A minibinder against a nucleotidyltransferase domain protein

The target was a nucleotidyltransferase domain protein from Candidatus Methanollivieraceae, possibly one domain of it: MLKISLSSLKEKLNDYPFVDQLMDVIEKIKKYDPVAIVLFGSLAAGDFLNDSDADIVVIFGDERVDFLETISELKKLDDTGYIDFFPYGWKQFSDMLRDFNLLTLDAFARGYTIHIGDETIWKRILNVGSGVMRDVEPIENGWKVKVVENP

The starting binder had 91 residues: MSEKKIKFYAKILLKYIDEYKSEEEAIVLLLKMNGISKKEAVKTYKKKKKKFSSKEELLMFFAENLPSKTIKELAKLVDPKAEEEEKKLDQ

A model of the two together, with the target as the first chain:
């Protein structure tokens, strides 16, 4: 997973109409002391349109969070309506990776880590994801689990 | 998000739900796509179903509160023209 500074992210997204609003929201999310904030999707891939959503994983220090209630709270920070929030607890996100959840695989493999608030928990997540990545390979419309060659 | 866009997404959710035996089954699967366990998804659905007086209100809630990426992926399956129609709402 690649790490990117906010200044480099702003340069990467120079043509995205809502880049300044996205930066402002990211700074406000830091107030909640998340473990990490990950940008993924079309903005991370660089194939965005002017009306593309900003897809943001926000990982919290709690083991699990209420997905819909947390989205409702995070949406209060965003006036644009173009930011998609994917909030998870750290263990919840790790368990999703172990289950080969496609969203978390995309975020881990192709996302940019734009903020790390807890290096210890983030390293635990990275260790889980690195192990999971050895068991999968990308395909045109997602991921496929590798065949075990040597049981 | 504007109310017109929320209503638009709610129509997509309605089309999606009509593909299933039950509203609960469809919504549970939708929540699982976002990484919510089956047990949690069932609990969430039943809680929200009790909270809202109508199917329309329930679908408006999910349209407003689920990531738009989730609804756009559903639209590719049940409403091929949705992306084009959504752009007209922003004009």
């Amino acid at each position: 997973m690649l790490k990117i500074s906010l200044s480099s992210l702003k340069e990467k997204l120079n043509d995205y109409p809502f880049v300044d609003q996205l930066m402002d929201v990211i700074e406000k999310i830091k107030k909640y002391d998340p473990v990490a904030i990950v940008l993924f999707g079309s903005l991370a891939a660089g194939d965005f349109l002017n009306d593309s959503d900003a897809d943001i994983v926000v990982i919290f220090g709690d083991e699990r969070v209420d997905f819909l209630e947390t989205i409702s709270e995070l949406k209060k920070l965003d006036d644009t309506g173009y930011i998609d929030f994917f909030p998870y607890g750290w263990k919840q996100f790790s368990d999703m990776l172990r289950d080969f959840n496609l969203l978390t695989l995309d975020a881990f493999a192709r996302g940019y880590t734009i903020h790390i608030g807890d290096e210890t928990i983030w390293k635990r997540i990275l260790n889980v994801g690195s192990g999971v990545m050895r068991d999968v390979e990308p395909i045109e419309n997602g991921w496929k689990v590798k065949v075990v060659e040597n049981p | 998000m504007s109310e017109k866009k929320i209503k638009f997404y709610a129509k997509i959710l309605l089309k999606y739900i009509d593909e299933y035996k039950s509203e609960e089954e469809a919504i549970v699967l939708l929540l699982k796509m976002n990484g919510i366990s089956k047990k949690e998804a069932v609990k969430t659905y039943k809680k929200k179903k009790k909270k809202f007086s109508s199917k329309e209100e329930l679908l408006m809630f999910f349209a407003e509160n689920l990531p738009s990426k989730t609804i756009k992926e559903l639209a590719k399956l049940v409403d091929p023209k949705a992306e084009e129609e959504e752009k007209k709402l922003d004009q």

The site on the target combined a hydrophobic patch (helical Phe67, Leu68 and Ile71, with Phe86 and Tyr88 on a strand) and an acidic group (Asp53, Asp55 and Asp84). All structures and outcomes here were computed, not measured, with each effect judged by comparing predicted interfaces. Each mutant was made from, and compared with, the best design so far, called the parent. Replacements always refer to binder residues.

Mutant 1. Lys48 to His altered a helix 3 residue with no consistent target contact. Predicted binding was reduced. His48 rested against target Leu68, and other contacts formed, but binder Lys69 lost its salt bridge to target Asp55. That loss may have outweighed the gains.

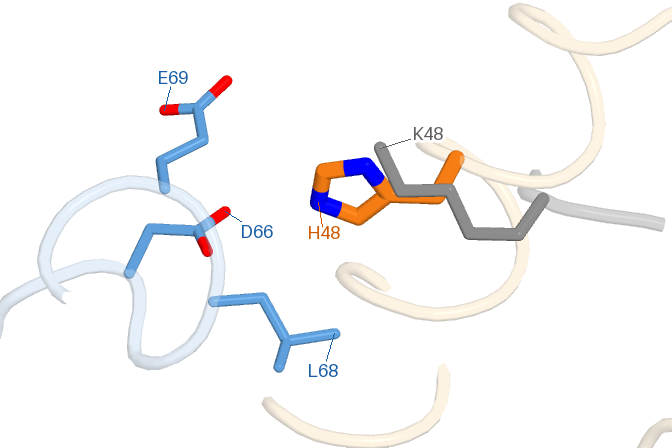
Lys48 to His near target Asp66, Leu68 and Glu69, with the old side chain gray, the new one orange and target residues blue. Only one of the repeated predictions is pictured each time, with dashes for its possible hydrogen bonds; some don't hold up in repeat predictions, and the text doesn't count them.

Mutant 2. Asn34 to Phe changed a helix 2 residue that lay against target Phe67 and hydrogen-bonded through its backbone to target Tyr88. The result was a poorer predicted binder. Phe34 kept both contacts and also reached target Phe86. An aromatic ring looks natural among these neighbours, but it may have been too bulky.

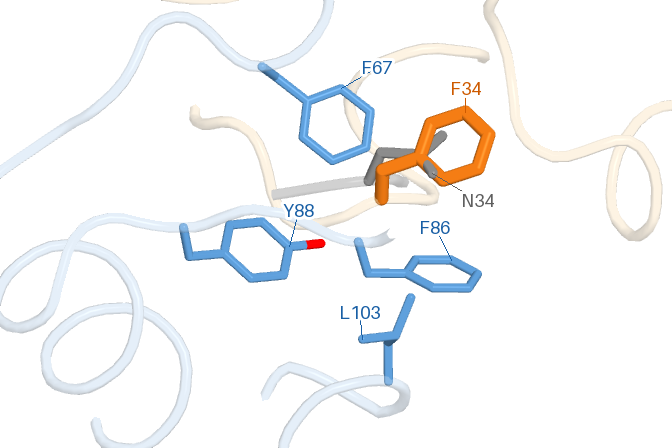
Asn34 to Phe with target Phe67, Phe86, Tyr88 and Leu103.

Mutant 3. Gly35 to Ser was paired with Asp90 to Asn. Gly35, in a loop, grazed target Gln92, Met96 and Asn101, while Asp90, in helix 6, brushed target Tyr82. Predicted affinity fell. Ser35 made only glancing contacts and Asn90 no lasting ones. The loop may have needed glycine's flexibility, but the two effects could not be separated.

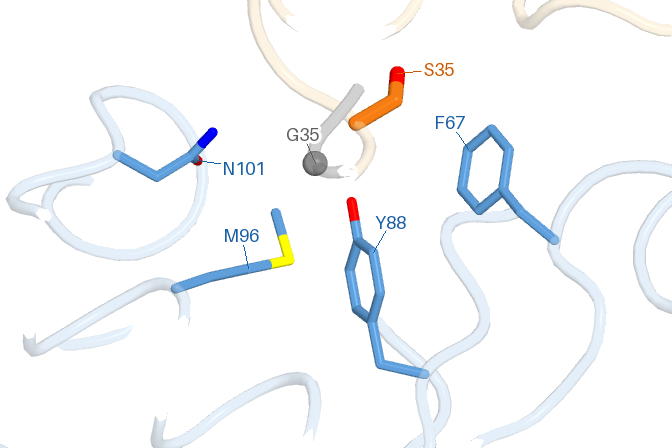
Gly35 to Ser with target Phe67, Tyr88, Met96 and Asn101.

Mutant 4. Lys21 to Gly changed a loop residue without target contacts, and Ser68 to Ile replaced a helix 5 residue that hydrogen-bonded to target Asp53 and Asp84. Predicted binding was essentially unchanged. Ile68 lay against both aspartates and kept the backbone hydrogen bond to Asp84. The serine hydroxyl therefore seemed dispensable, at least alongside Gly21.

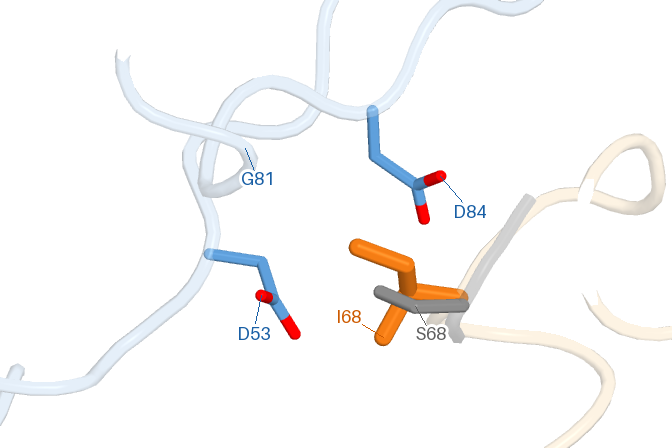
Ser68 to Ile with target Asp53, Gly81 and Asp84.

Mutant 5. Lys32 to Thr shortened a helix 2 side chain that only skimmed target Asn101. The modelled interaction stayed about the same. Thr32 skimmed the same residue, suggesting that the lysine's length and charge had contributed little.

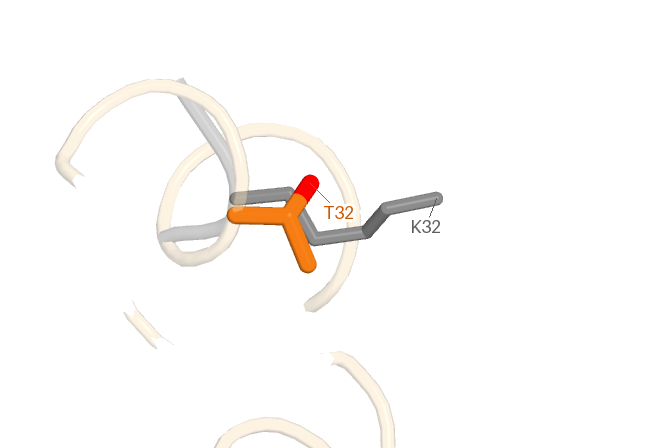
Lys32 to Thr, with no target residue close enough to draw.

Mutant 6. Asn65 to Pro and Leu66 to Phe were made together. Asn65, ending helix 4, lightly touched target Leu68, Ile71, Ser72 and Lys75, and Leu66, in the next loop, sat against target Leu68. Predicted binding was greatly reduced. The complex could not be modelled with confidence, so no new contacts could be assigned. Proline may have distorted the helix end, or the ring may have crowded the interface.

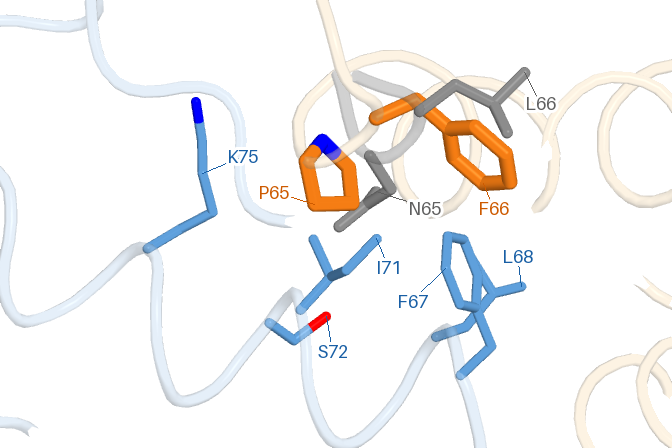
Asn65 to Pro and Leu66 to Phe with target Phe67, Leu68, Ile71, Ser72 and Lys75.

Mutant 7. Lys5 to Gly removed a helix 1 side chain that had no steady contact with the target. Predicted affinity rose, and this mutant became the parent. Gly5 made no contact either, but the backbone of binder Met1 now hydrogen-bonded to target Asp53 and Gly81, and binder Leu66 met target Phe67. Binder Phe61 and Phe62 left target Leu68, and the salt bridge from binder Lys69 to target Asp55 was lost. Glycine may have given the N-terminus the room or flexibility to reach the target.

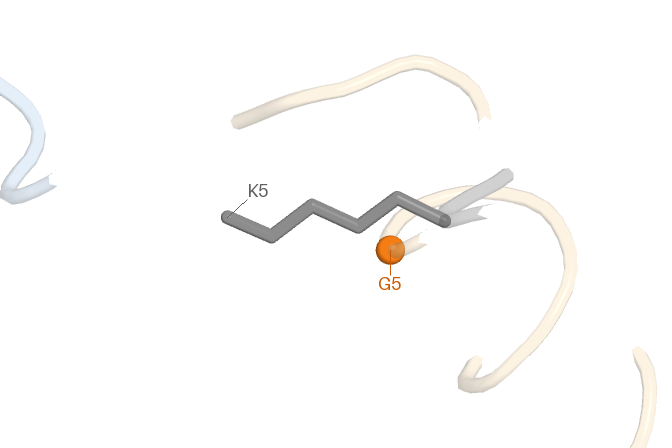
Lys5 to Gly, with the old binder laid onto the new pose and no target residue close enough to draw.

Mutant 8. Phe8 to Leu altered another helix 1 residue with no regular target contact. Predicted affinity held roughly level. Leu8 also stayed clear of the target, and one hydrophobic side chain apparently served as well as the other.

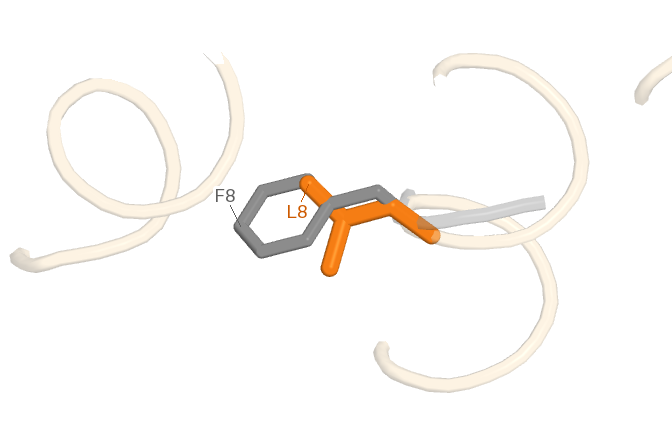
Phe8 to Leu, with no target residue near enough to show.

Mutant 9. Lys72 to Met took the charge from a helix 5 residue that formed a salt bridge with target Asp53. The modelled interaction got much weaker. Met72 found no stable partner, and binder Met1 also lost its hydrogen bond to Asp53. Methionine is similar in length to lysine, so the missing positive charge was the likely cause.

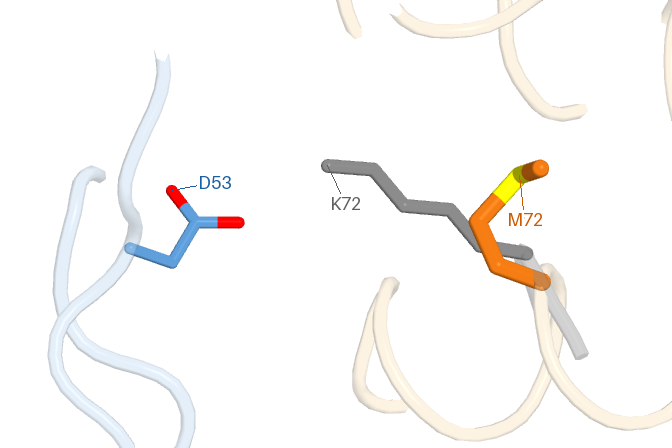
Lys72 to Met beside target Asp53.

Mutant 10. Asn34 to Arg revisited the residue that touched target Phe67 and bonded through its backbone to target Tyr88. Predicted binding was reduced. Arg34 kept these contacts and added target Phe86. Binder Lys69 regained its salt bridge to target Asp55 but left target Phe40, and binder Lys72 lost its bridge to target Asp53. Since phenylalanine and arginine differ chemically but are both large, size was the likelier problem.

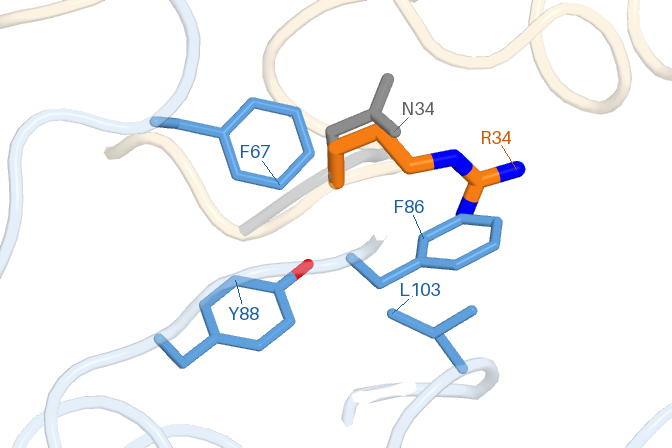
Asn34 to Arg with target Phe67, Phe86, Tyr88 and Leu103.

Mutant 11. Leu31 to Tyr, in helix 2, came with Ser37 to Thr, in the following loop. Neither original residue had a persistent target contact. This was a better predicted binder, and both replacements passed into the parent. Tyr31 just grazed target Phe67 and Leu68, while Thr37 made no contact. Binder Ile36 gained contact with target Tyr88, and binder Glu40 hydrogen-bonded to the backbone of target Phe67, though it also approached the like-charged target Asp66. Binder Leu66 left target Leu68. The pair may have seated this region more snugly, but neither replacement could be credited alone.

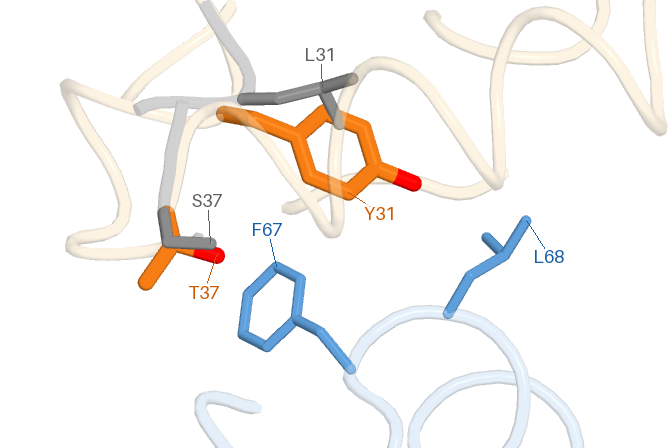
Leu31 to Tyr and Ser37 to Thr with target Phe67 and Leu68.

Mutant 12. Thr44 to Ser trimmed a helix 3 residue that leaned on target Leu68, and Lys72 to Arg changed the salt-bridge partner of target Asp53. Predicted affinity fell. Arg72 kept the bridge, but Ser44 no longer reached Leu68. New salt bridges to target Arg64 and Glu69 accompanied lost hydrogen bonds from binder Glu40 and Ser68. Removing threonine's methyl group was a plausible cause, though it was not tested alone.

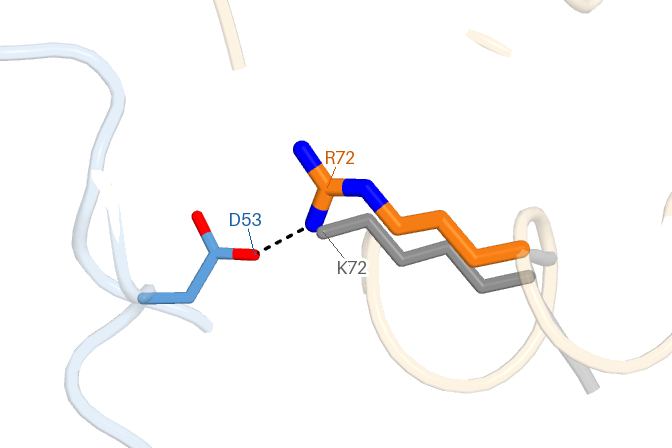
Lys72 to Arg beside target Asp53.

Mutant 13. Lys48 to Leu and Phe61 to Leu changed residues in helices 3 and 4 that, in this parent, both lay against target Leu68. The mutant was a far poorer predicted binder. Leu48 maintained the contact, whereas Leu61 scarcely reached it. The contacts of binder Ile36 with target Tyr88 and binder Glu40 with target Phe67 also disappeared. Losing the ring may have loosened the packing, but histidine at 48 had also lowered predicted binding, so either replacement could have contributed.

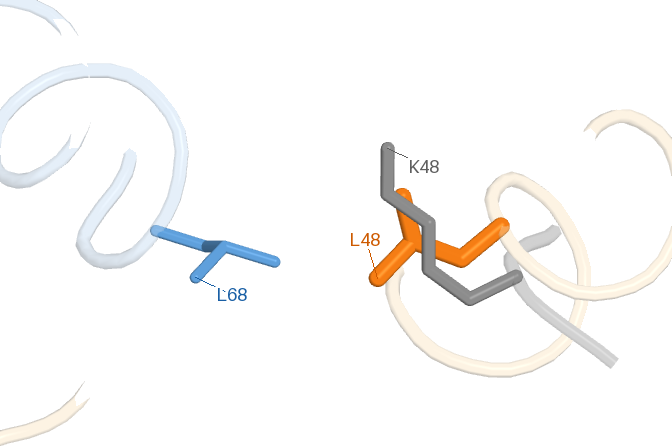
Lys48 to Leu beside target Leu68.

Mutant 14. Gly5 to Lys restored the original side chain where glycine had no target contact. Predicted affinity fell sharply. Lys5 found no steady partner, and binder Met1 lost its backbone hydrogen bonds to target Asp53 and Gly81. Gains at binder Tyr31 and Glu40 did not compensate. This reversal supported the idea that glycine helped indirectly, through the N-terminus.

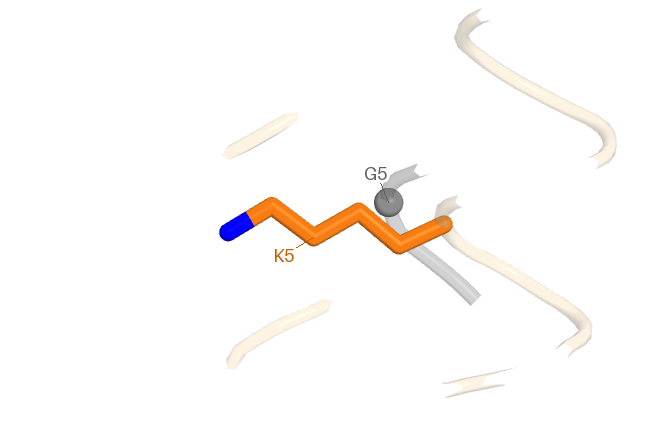
Gly5 to Lys, with the old binder laid onto the new pose and no target residue within drawing distance.

Mutant 15. Lys72 to Arg, at the salt bridge to target Asp53, was combined with Leu89 to Ile, at a helix 6 position without target contact. Predicted binding was about unchanged. Arg72 preserved the bridge and Ile89 stayed out of contact. Either positive residue seemed acceptable at 72, which pointed toward Ser44 as the liability in mutant 12.

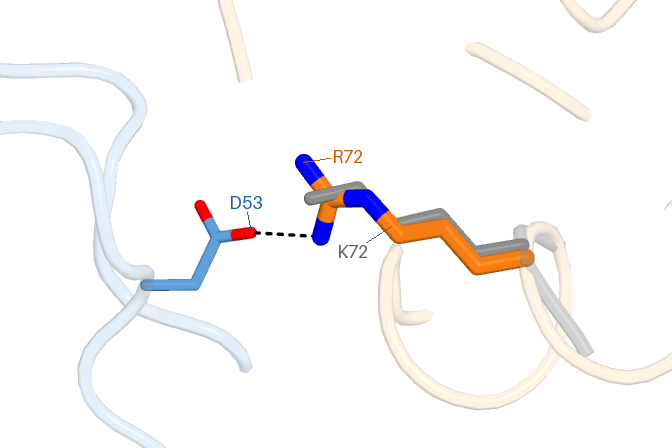
Lys72 to Arg with target Asp53.

Mutant 16. Gly5 to Lys was joined by Ser68 to Asn. Gly5 had no target contact, while Ser68 hydrogen-bonded to target Asp53 and Asp84. The modelled interaction got weaker. Lys5 now formed a salt bridge with target Asp51, and Asn68 kept the Asp53 bond and the backbone bond to Asp84. However, binder Lys72 lost its bridge, and binder Thr44 and Lys48 left target Leu68. Lysine at 5 had been costly alone, so the decline could not be pinned on Asn68.

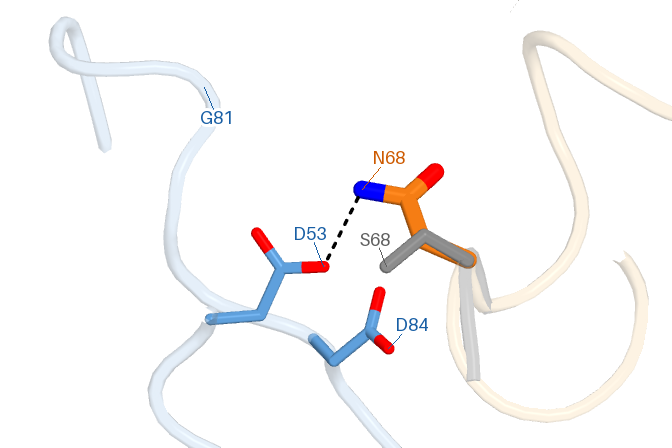
Ser68 to Asn with target Asp53, Gly81 and Asp84.

The best design was mutant 11, carrying Lys5 to Gly, Leu31 to Tyr and Ser37 to Thr. It was a far better predicted binder than the start, with a confidently modelled interface: MSEKGIKFYAKILLKYIDEYKSEEEAIVLLYKMNGITKKEAVKTYKKKKKKFSSKEELLMFFAENLPSKTIKELAKLVDPKAEEEEKKLDQ

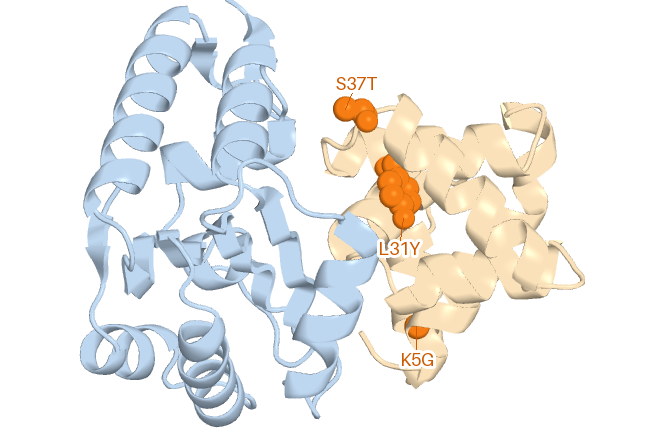
The whole final complex, with the target pale blue, the binder pale orange and side chains that differ from the start as orange spheres.

On the target's acidic side, the predictions favored a positive residue at binder position 72 facing Asp53, and glycine at 5, which apparently let the Met1 backbone bond to Asp53 and Gly81. Binder residues 68 and 69 held target Asp84 through backbone hydrogen bonds, and the side chain at 68 seemed to have some latitude.

On the hydrophobic side, the predictions favored covering target Phe67, Phe86 and Tyr88 with binder Asn34, Ile36, Leu66 and Pro67, helped by the Tyr31 and Thr37 pair. They also favored keeping binder Thr44, Lys48 and Phe61 around target Leu68, although the evidence for 44 and 61 came from paired replacements. They argued against a neutral residue at 72, lysine at 5, large side chains at 34, histidine at 48, and the combinations of Pro65 with Phe66 and Ser35 with Asn90.